Interviewer: The target is a HEAT repeat domain-containing protein, or possibly one domain of it: MSERSKRMIEEYLKNIDELDQDLAVREIAATRLWETGDSKNQAIAEEIWKLLGTSEEEVEELKRNYVPKK

The starting binder is a nanobody: QVQLVETGGGLVQAGGSLRLSCVASGGTSIMYLIGWFRQAPGKERDFVAGITWASGFTYYQDSVKGRFTISRDNAKNTVYLQMNSLKPEDTAVYYCKAGFFGGDDDDDDYDVWGRGTLVTVSS

Predicted starting complex, target first:
Amino acid sequence: MSERSKRMIEEYLKNIDELDQDLAVREIAATRLWETGDSKNQAIAEEIWKLLGTSEEEVEELKRNYVPKK
Amino acid sequence: QVQLVETGGGLVQAGGSLRLSCVASGGTSIMYLIGWFRQAPGKERDFVAGITWASGFTYYQDSVKGRFTISRDNAKNTVYLQMNSLKPEDTAVYYCKAGFFGGDDDDDDYDVWGRGTLVTVSS
């Protein structure tokens, strides 16, 4: 993640719980990997979502709702 | 060019409720993070609440936890802020801001501010 991208995200998360900041950053990183449409990146994104505690049902919903552009 | 337009501001008595909307239109960039910010007279613009677009994780400033709820409607490209138990201290211009993926590199990411909507809470 670039320093510019980190600073943009920090503006949204300033003055909130450090755990919540970490969860938001990790979720955004997974979403970026998913958006690429590359199968290896998408496998990594799915693994990150699961590590964040996202249930199998929620992961399937994310896949349906967030369709990457080709 | 993506544009954000806030609606739903107005005058309300303390203890009342308002629902703000932020509609994103234009452009093809993928939105990933949306937040509500507010600026009270004589103060700097402060974060209020945020939501991640894909999974919908929500984040709140301590002063609004339990009173405000941020949500989104993917089909309408809209983010909401439900404000309950409003206090005079909540009086401010409320702005939405959204972060977008700009391309293959995260250096291309950008954000956009809305024009703001005034919320006045009277005692």

Designer: The structures and binding effects here are computed predictions, plausible guesses rather than measurements.

Interviewer: The first step puts tryptophan in place of Tyr59 in the binder's CDR2, numbering sequentially along the chain. The tyrosine rests against target Leu13, Ile16, Asp20 and Ala24. What happens?

Designer: The mutation is predicted to be beneficial, and this design becomes the reference. Tryptophan keeps target Ile16 and Ala24, reaches Ile28 and hydrogen-bonds to the backbone of Tyr12. Its larger ring probably covers this hydrophobic patch better, while its NH supplies a donor.

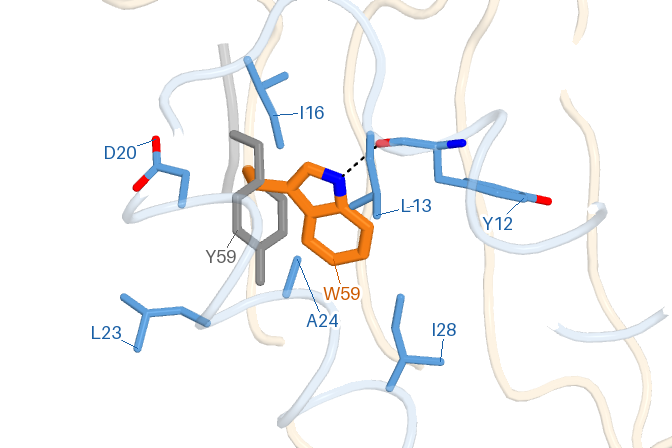
Tryptophan in place of Tyr59 near target Tyr12, Ile16, Ala24 and Ile28, with the old side chain gray, the new one orange and target residues blue. These views use one predicted model apiece and draw its polar contacts as dashes; the text goes by what most predictions agree on, which may be fewer bonds.

Interviewer: What about tyrosine in place of Gly35, a CDR1 residue that grazes target Tyr12?

Designer: That is expected to hurt badly. No reliable binding arrangement emerges, perhaps because there is no room for a ring so close to the target's tyrosine.

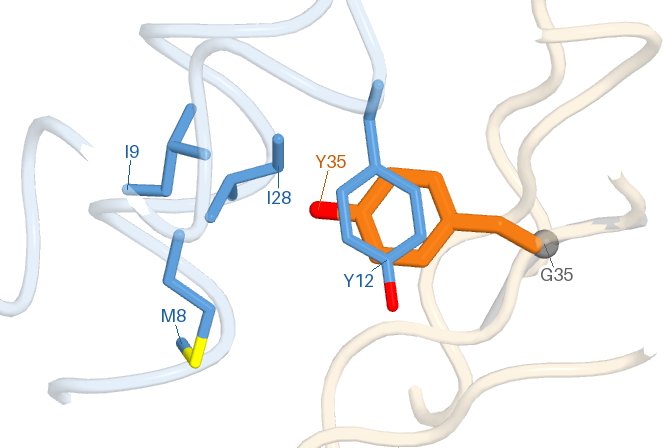
Tyrosine in place of Gly35, overlaid on the earlier pose, with target Met8, Ile9, Tyr12 and Ile28.

Interviewer: In CDR3, Asp104 only brushes target Arg32. How does leucine in place of Asp104 fare?

Designer: It is predicted to be strongly deleterious, leaving the complex uncertain. So slight a contact doesn't explain that, though the aspartate might shape the loop or attract the arginine from a distance.

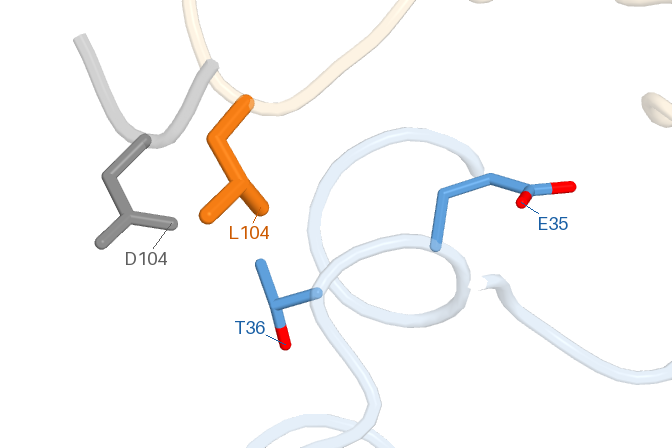
Leucine in place of Asp104, with target Glu35 and Thr36.

Interviewer: Next come lysine in place of Phe57 and serine in place of Tyr110. Phe57, in CDR2, lies against target Leu23, Ala24 and Glu27, while Tyr110, in CDR3, skims target Arg4 and Met8.

Designer: Together they are expected to hurt severely, and the binder has no dependable placement. Losing two aromatic rings may cost packing or loop support, but their effects can't be separated.

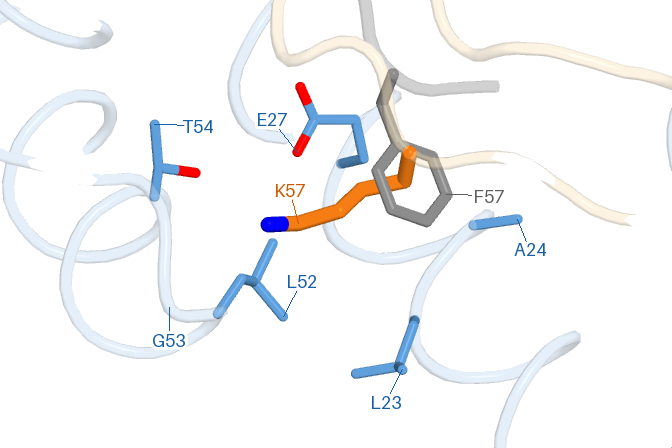
Lysine in place of Phe57, with target Leu23, Ala24 and Glu27.

Interviewer: And glutamate in place of Ala98, which lightly touches target Tyr12 from CDR3?

Designer: The prediction is strongly deleterious, with no credible docking. A long, charged side chain probably fits poorly in this sheltered spot.

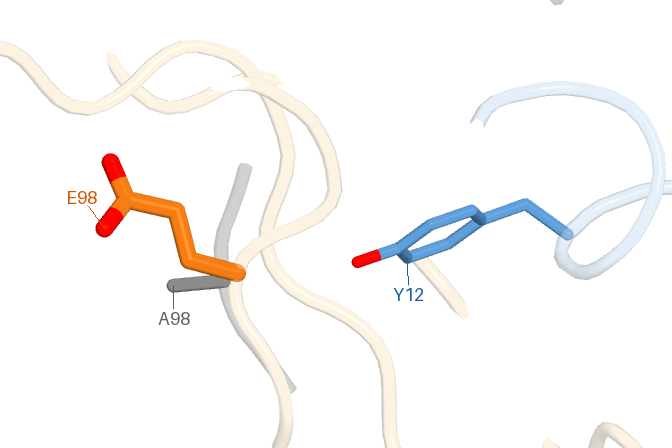
Glutamate in place of Ala98, overlaid on the earlier pose, with target Tyr12.

Interviewer: Its neighbour Lys97 forms a salt bridge with target Glu11, and both packs against Tyr12 and makes a backbone hydrogen bond with it. What does arginine in place of Lys97 do?

Designer: It is expected to help, and joins Trp59 in the reference. Arginine keeps the salt bridge and the packing. Farther along CDR3, binder Asp108 gains a salt bridge to target Arg4 and a hydrogen bond to Ser2, while binder Gly103 and Asp106 lose hydrogen bonds. The gain may owe as much to that rearrangement as to the arginine's own contacts.

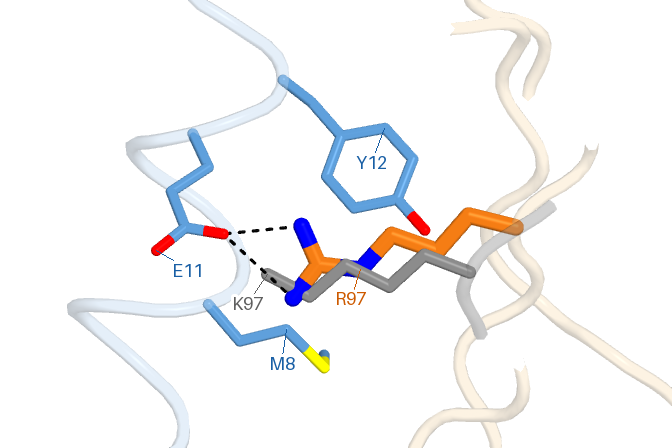
Arginine in place of Lys97, with target Met8, Glu11 and Tyr12.

Interviewer: Then threonine in place of Arg97, the residue now engaging target Glu11 and Tyr12?

Designer: This is predicted to be highly deleterious, and no convincing complex forms. Short, uncharged threonine cannot make the salt bridge, which is the likely cause.

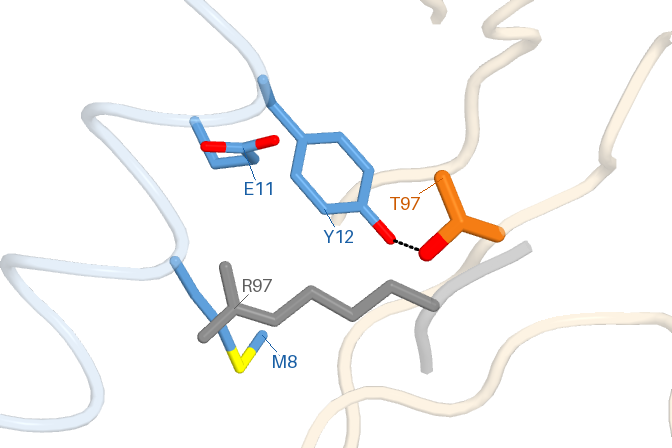
Threonine in place of Arg97, with target Met8, Glu11 and Tyr12.

Interviewer: How about proline in place of Phe57, where the ring covers target Leu23, Ala24 and Glu27?

Designer: It is expected to hurt. The binder shifts, proline touches only target Leu23, and framework Phe47 loses target Ile16. Proline probably covers too little of the helix and may also bend CDR2.

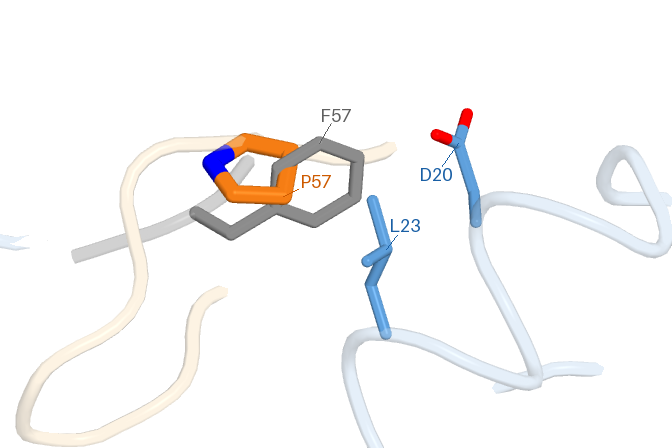
Proline in place of Phe57, the old binder overlaid on the new pose, with target Asp20 and Leu23.

Interviewer: The following step combines leucine in place of Ile30, a CDR1 residue just touching target Glu35, with lysine in place of Arg97, the partner of target Glu11 and Tyr12.

Designer: The pair is predicted to be neutral, so the reference stands. Both positions keep their contacts. Either positive residue seems workable at 97, although the leucine could mask a difference between them.

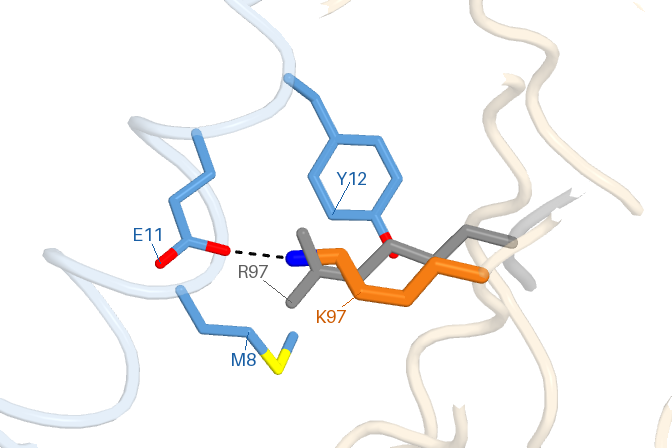
Lysine in place of Arg97, with target Met8, Glu11 and Tyr12.

Interviewer: What of serine in place of Phe57, again facing target Leu23, Ala24 and Glu27?

Designer: That is expected to hurt a great deal. Serine hydrogen-bonds to target Glu27 but loses the ring's packing. An exposed hydrogen bond apparently cannot make up for lost nonpolar cover.

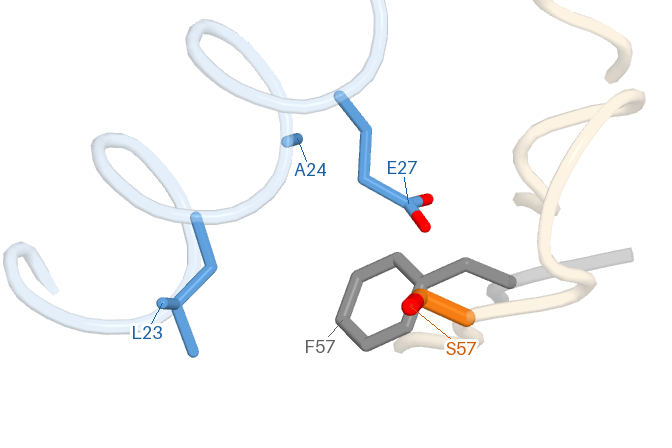
Serine in place of Phe57, with target Leu23, Ala24 and Glu27.

Interviewer: And leucine in place of Phe57, against those same residues, with histidine in place of Asp105, which has no consistent target contact in CDR3?

Designer: These are predicted to be neutral and aren't kept. The binder repositions, leucine sits against target Asp20, Leu23 and Ala24, and histidine finds no lasting partner. A sizeable hydrophobic side chain may suffice at 57, though leucine isn't seen alone.

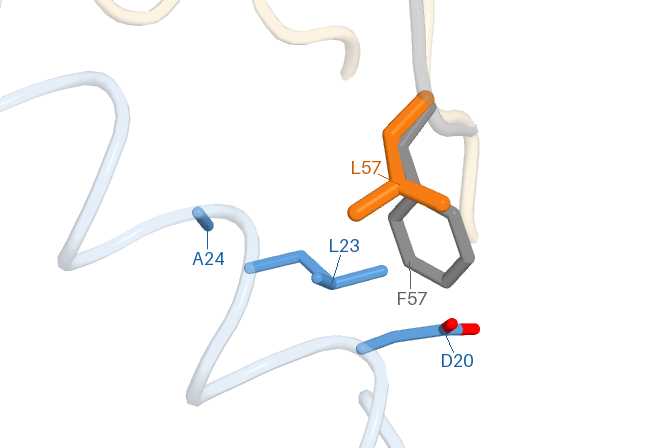
Leucine in place of Phe57, the old binder overlaid on the new pose, with target Asp20, Leu23 and Ala24.

Interviewer: Now take asparagine in place of Arg97 and histidine in place of Asp107. The arginine meets target Glu11 and Tyr12, and the CDR3 aspartate grazes target Ser5.

Designer: The combination is predicted to be strongly deleterious. The binder moves, and asparagine hydrogen-bonds to and packs against target Tyr12 but has no salt bridge to Glu11. Histidine makes no stable contact. This fits a need for positive charge at 97, but either mutation could contribute.

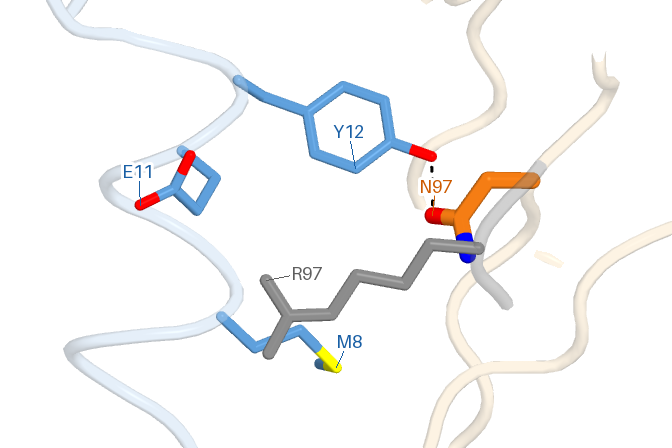
Asparagine in place of Arg97, with target Met8, Glu11 and Tyr12.

Interviewer: What about valine in place of Ala98, which brushes target Tyr12, together with tyrosine in place of Phe101, which leans on target Arg32 and Thr36 from CDR3?

Designer: They are expected to help, and both enter the reference. The contacts stay the same, so they don't explain the gain. Valine might steady the loop's base, and tyrosine's hydroxyl might suit its polar surroundings, but neither can be credited alone.

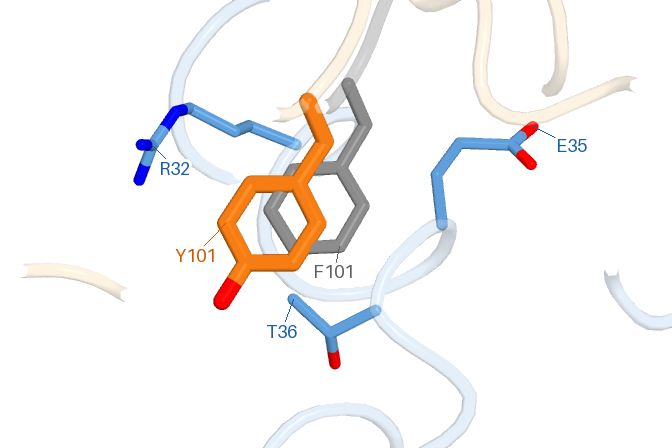
Tyrosine in place of Phe101, with target Arg32, Glu35 and Thr36.

Interviewer: Next are alanine in place of Ser29 and methionine in place of Thr52. The CDR1 serine skims target Lys69, and the CDR2 threonine sits against target Glu27, Ile28 and Thr31.

Designer: This step is predicted to be deleterious. Alanine has no regular contact, and methionine keeps threonine's partners. However, binder Tyr32 loses its packing on target Ile28 and Glu35, and binder Leu33 loses target Ile9. The longer methionine may crowd CDR1, though the alanine could also matter.

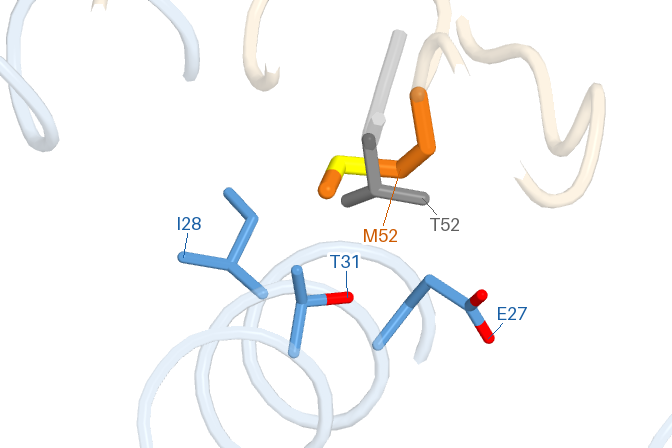
Methionine in place of Thr52, with target Glu27, Ile28 and Thr31.

Interviewer: In CDR3, Asp109 forms a salt bridge with target Arg32 and meets Ser5 through packing and a backbone hydrogen bond. What does alanine in place of Asp109 do?

Designer: It is expected to hurt greatly. Alanine holds none of those contacts, and binder Ser55 also loses its hydrogen bond to target Thr31. The aspartate probably anchors the loop.

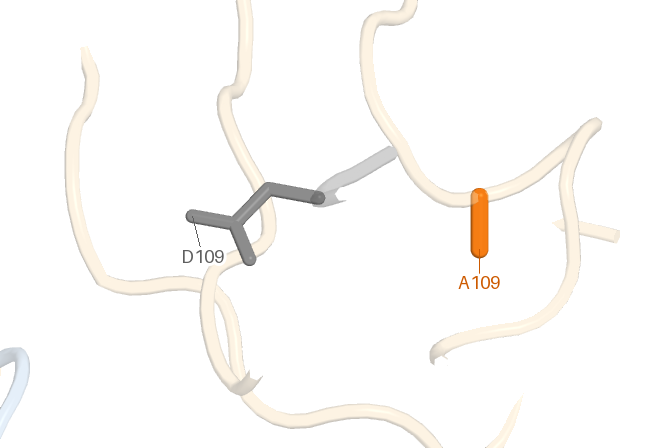
Alanine in place of Asp109, with the old binder overlaid on the new pose.

Interviewer: And tyrosine in place of Phe57, over target Leu23, Ala24 and Glu27, with glutamine in place of Arg97, beside target Glu11 and Tyr12?

Designer: They are predicted to be severely deleterious, with no trustworthy arrangement. Losing the charge at 97 is the likelier cause, given the threonine result, so tyrosine at 57 remains an open question.

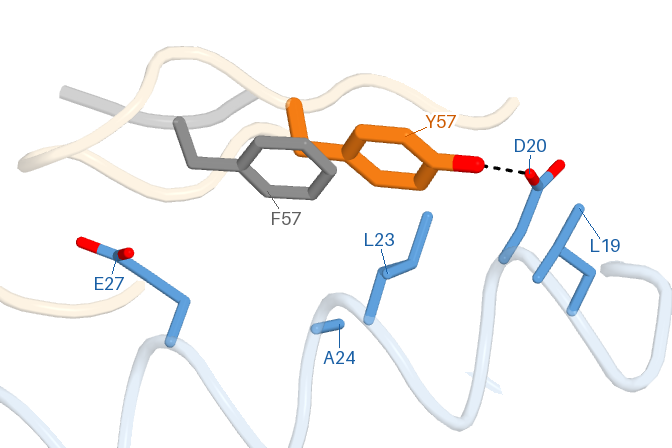
Tyrosine in place of Phe57, with target Asp20, Leu23, Ala24 and Glu27.

Interviewer: Which design comes out best overall?

Designer: The one carrying Trp59, Arg97, Val98 and Tyr101. It is predicted to be far better than the start, with moderate confidence in its interface. Its sequence is: QVQLVETGGGLVQAGGSLRLSCVASGGTSIMYLIGWFRQAPGKERDFVAGITWASGFTWYQDSVKGRFTISRDNAKNTVYLQMNSLKPEDTAVYYCRVGFYGGDDDDDDYDVWGRGTLVTVSS

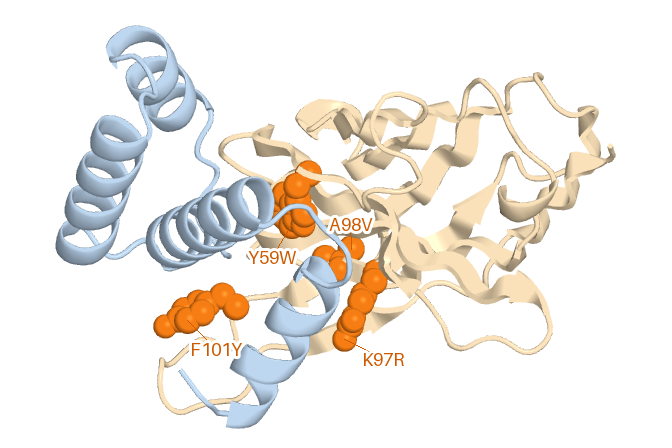
The final complex, target pale blue and binder pale orange, with side chains that differ from the start as orange spheres.

Interviewer: What does this target want from a binder?

Designer: The predictions favor hydrophobic cover over target Tyr12, Ile16, Leu23, Ala24 and Ile28. That means tryptophan at binder position 59 and phenylalanine, or perhaps leucine, at 57, alongside Leu33, Phe37 and Phe47. They also favor matched charges: arginine or lysine at 97 for target Glu11, aspartate at 109 for target Arg32, and probably Asp108 for target Arg4. Valine at 98 and tyrosine at 101 are favored as a pair.

They argue against an uncharged residue at 97, serine or proline at 57, leucine at 104, alanine at 109 and possibly methionine at 52. Beside target Tyr12, they favor keeping glycine at 35 and a compact nonpolar residue at 98, avoiding bulk at the first and negative charge at the second.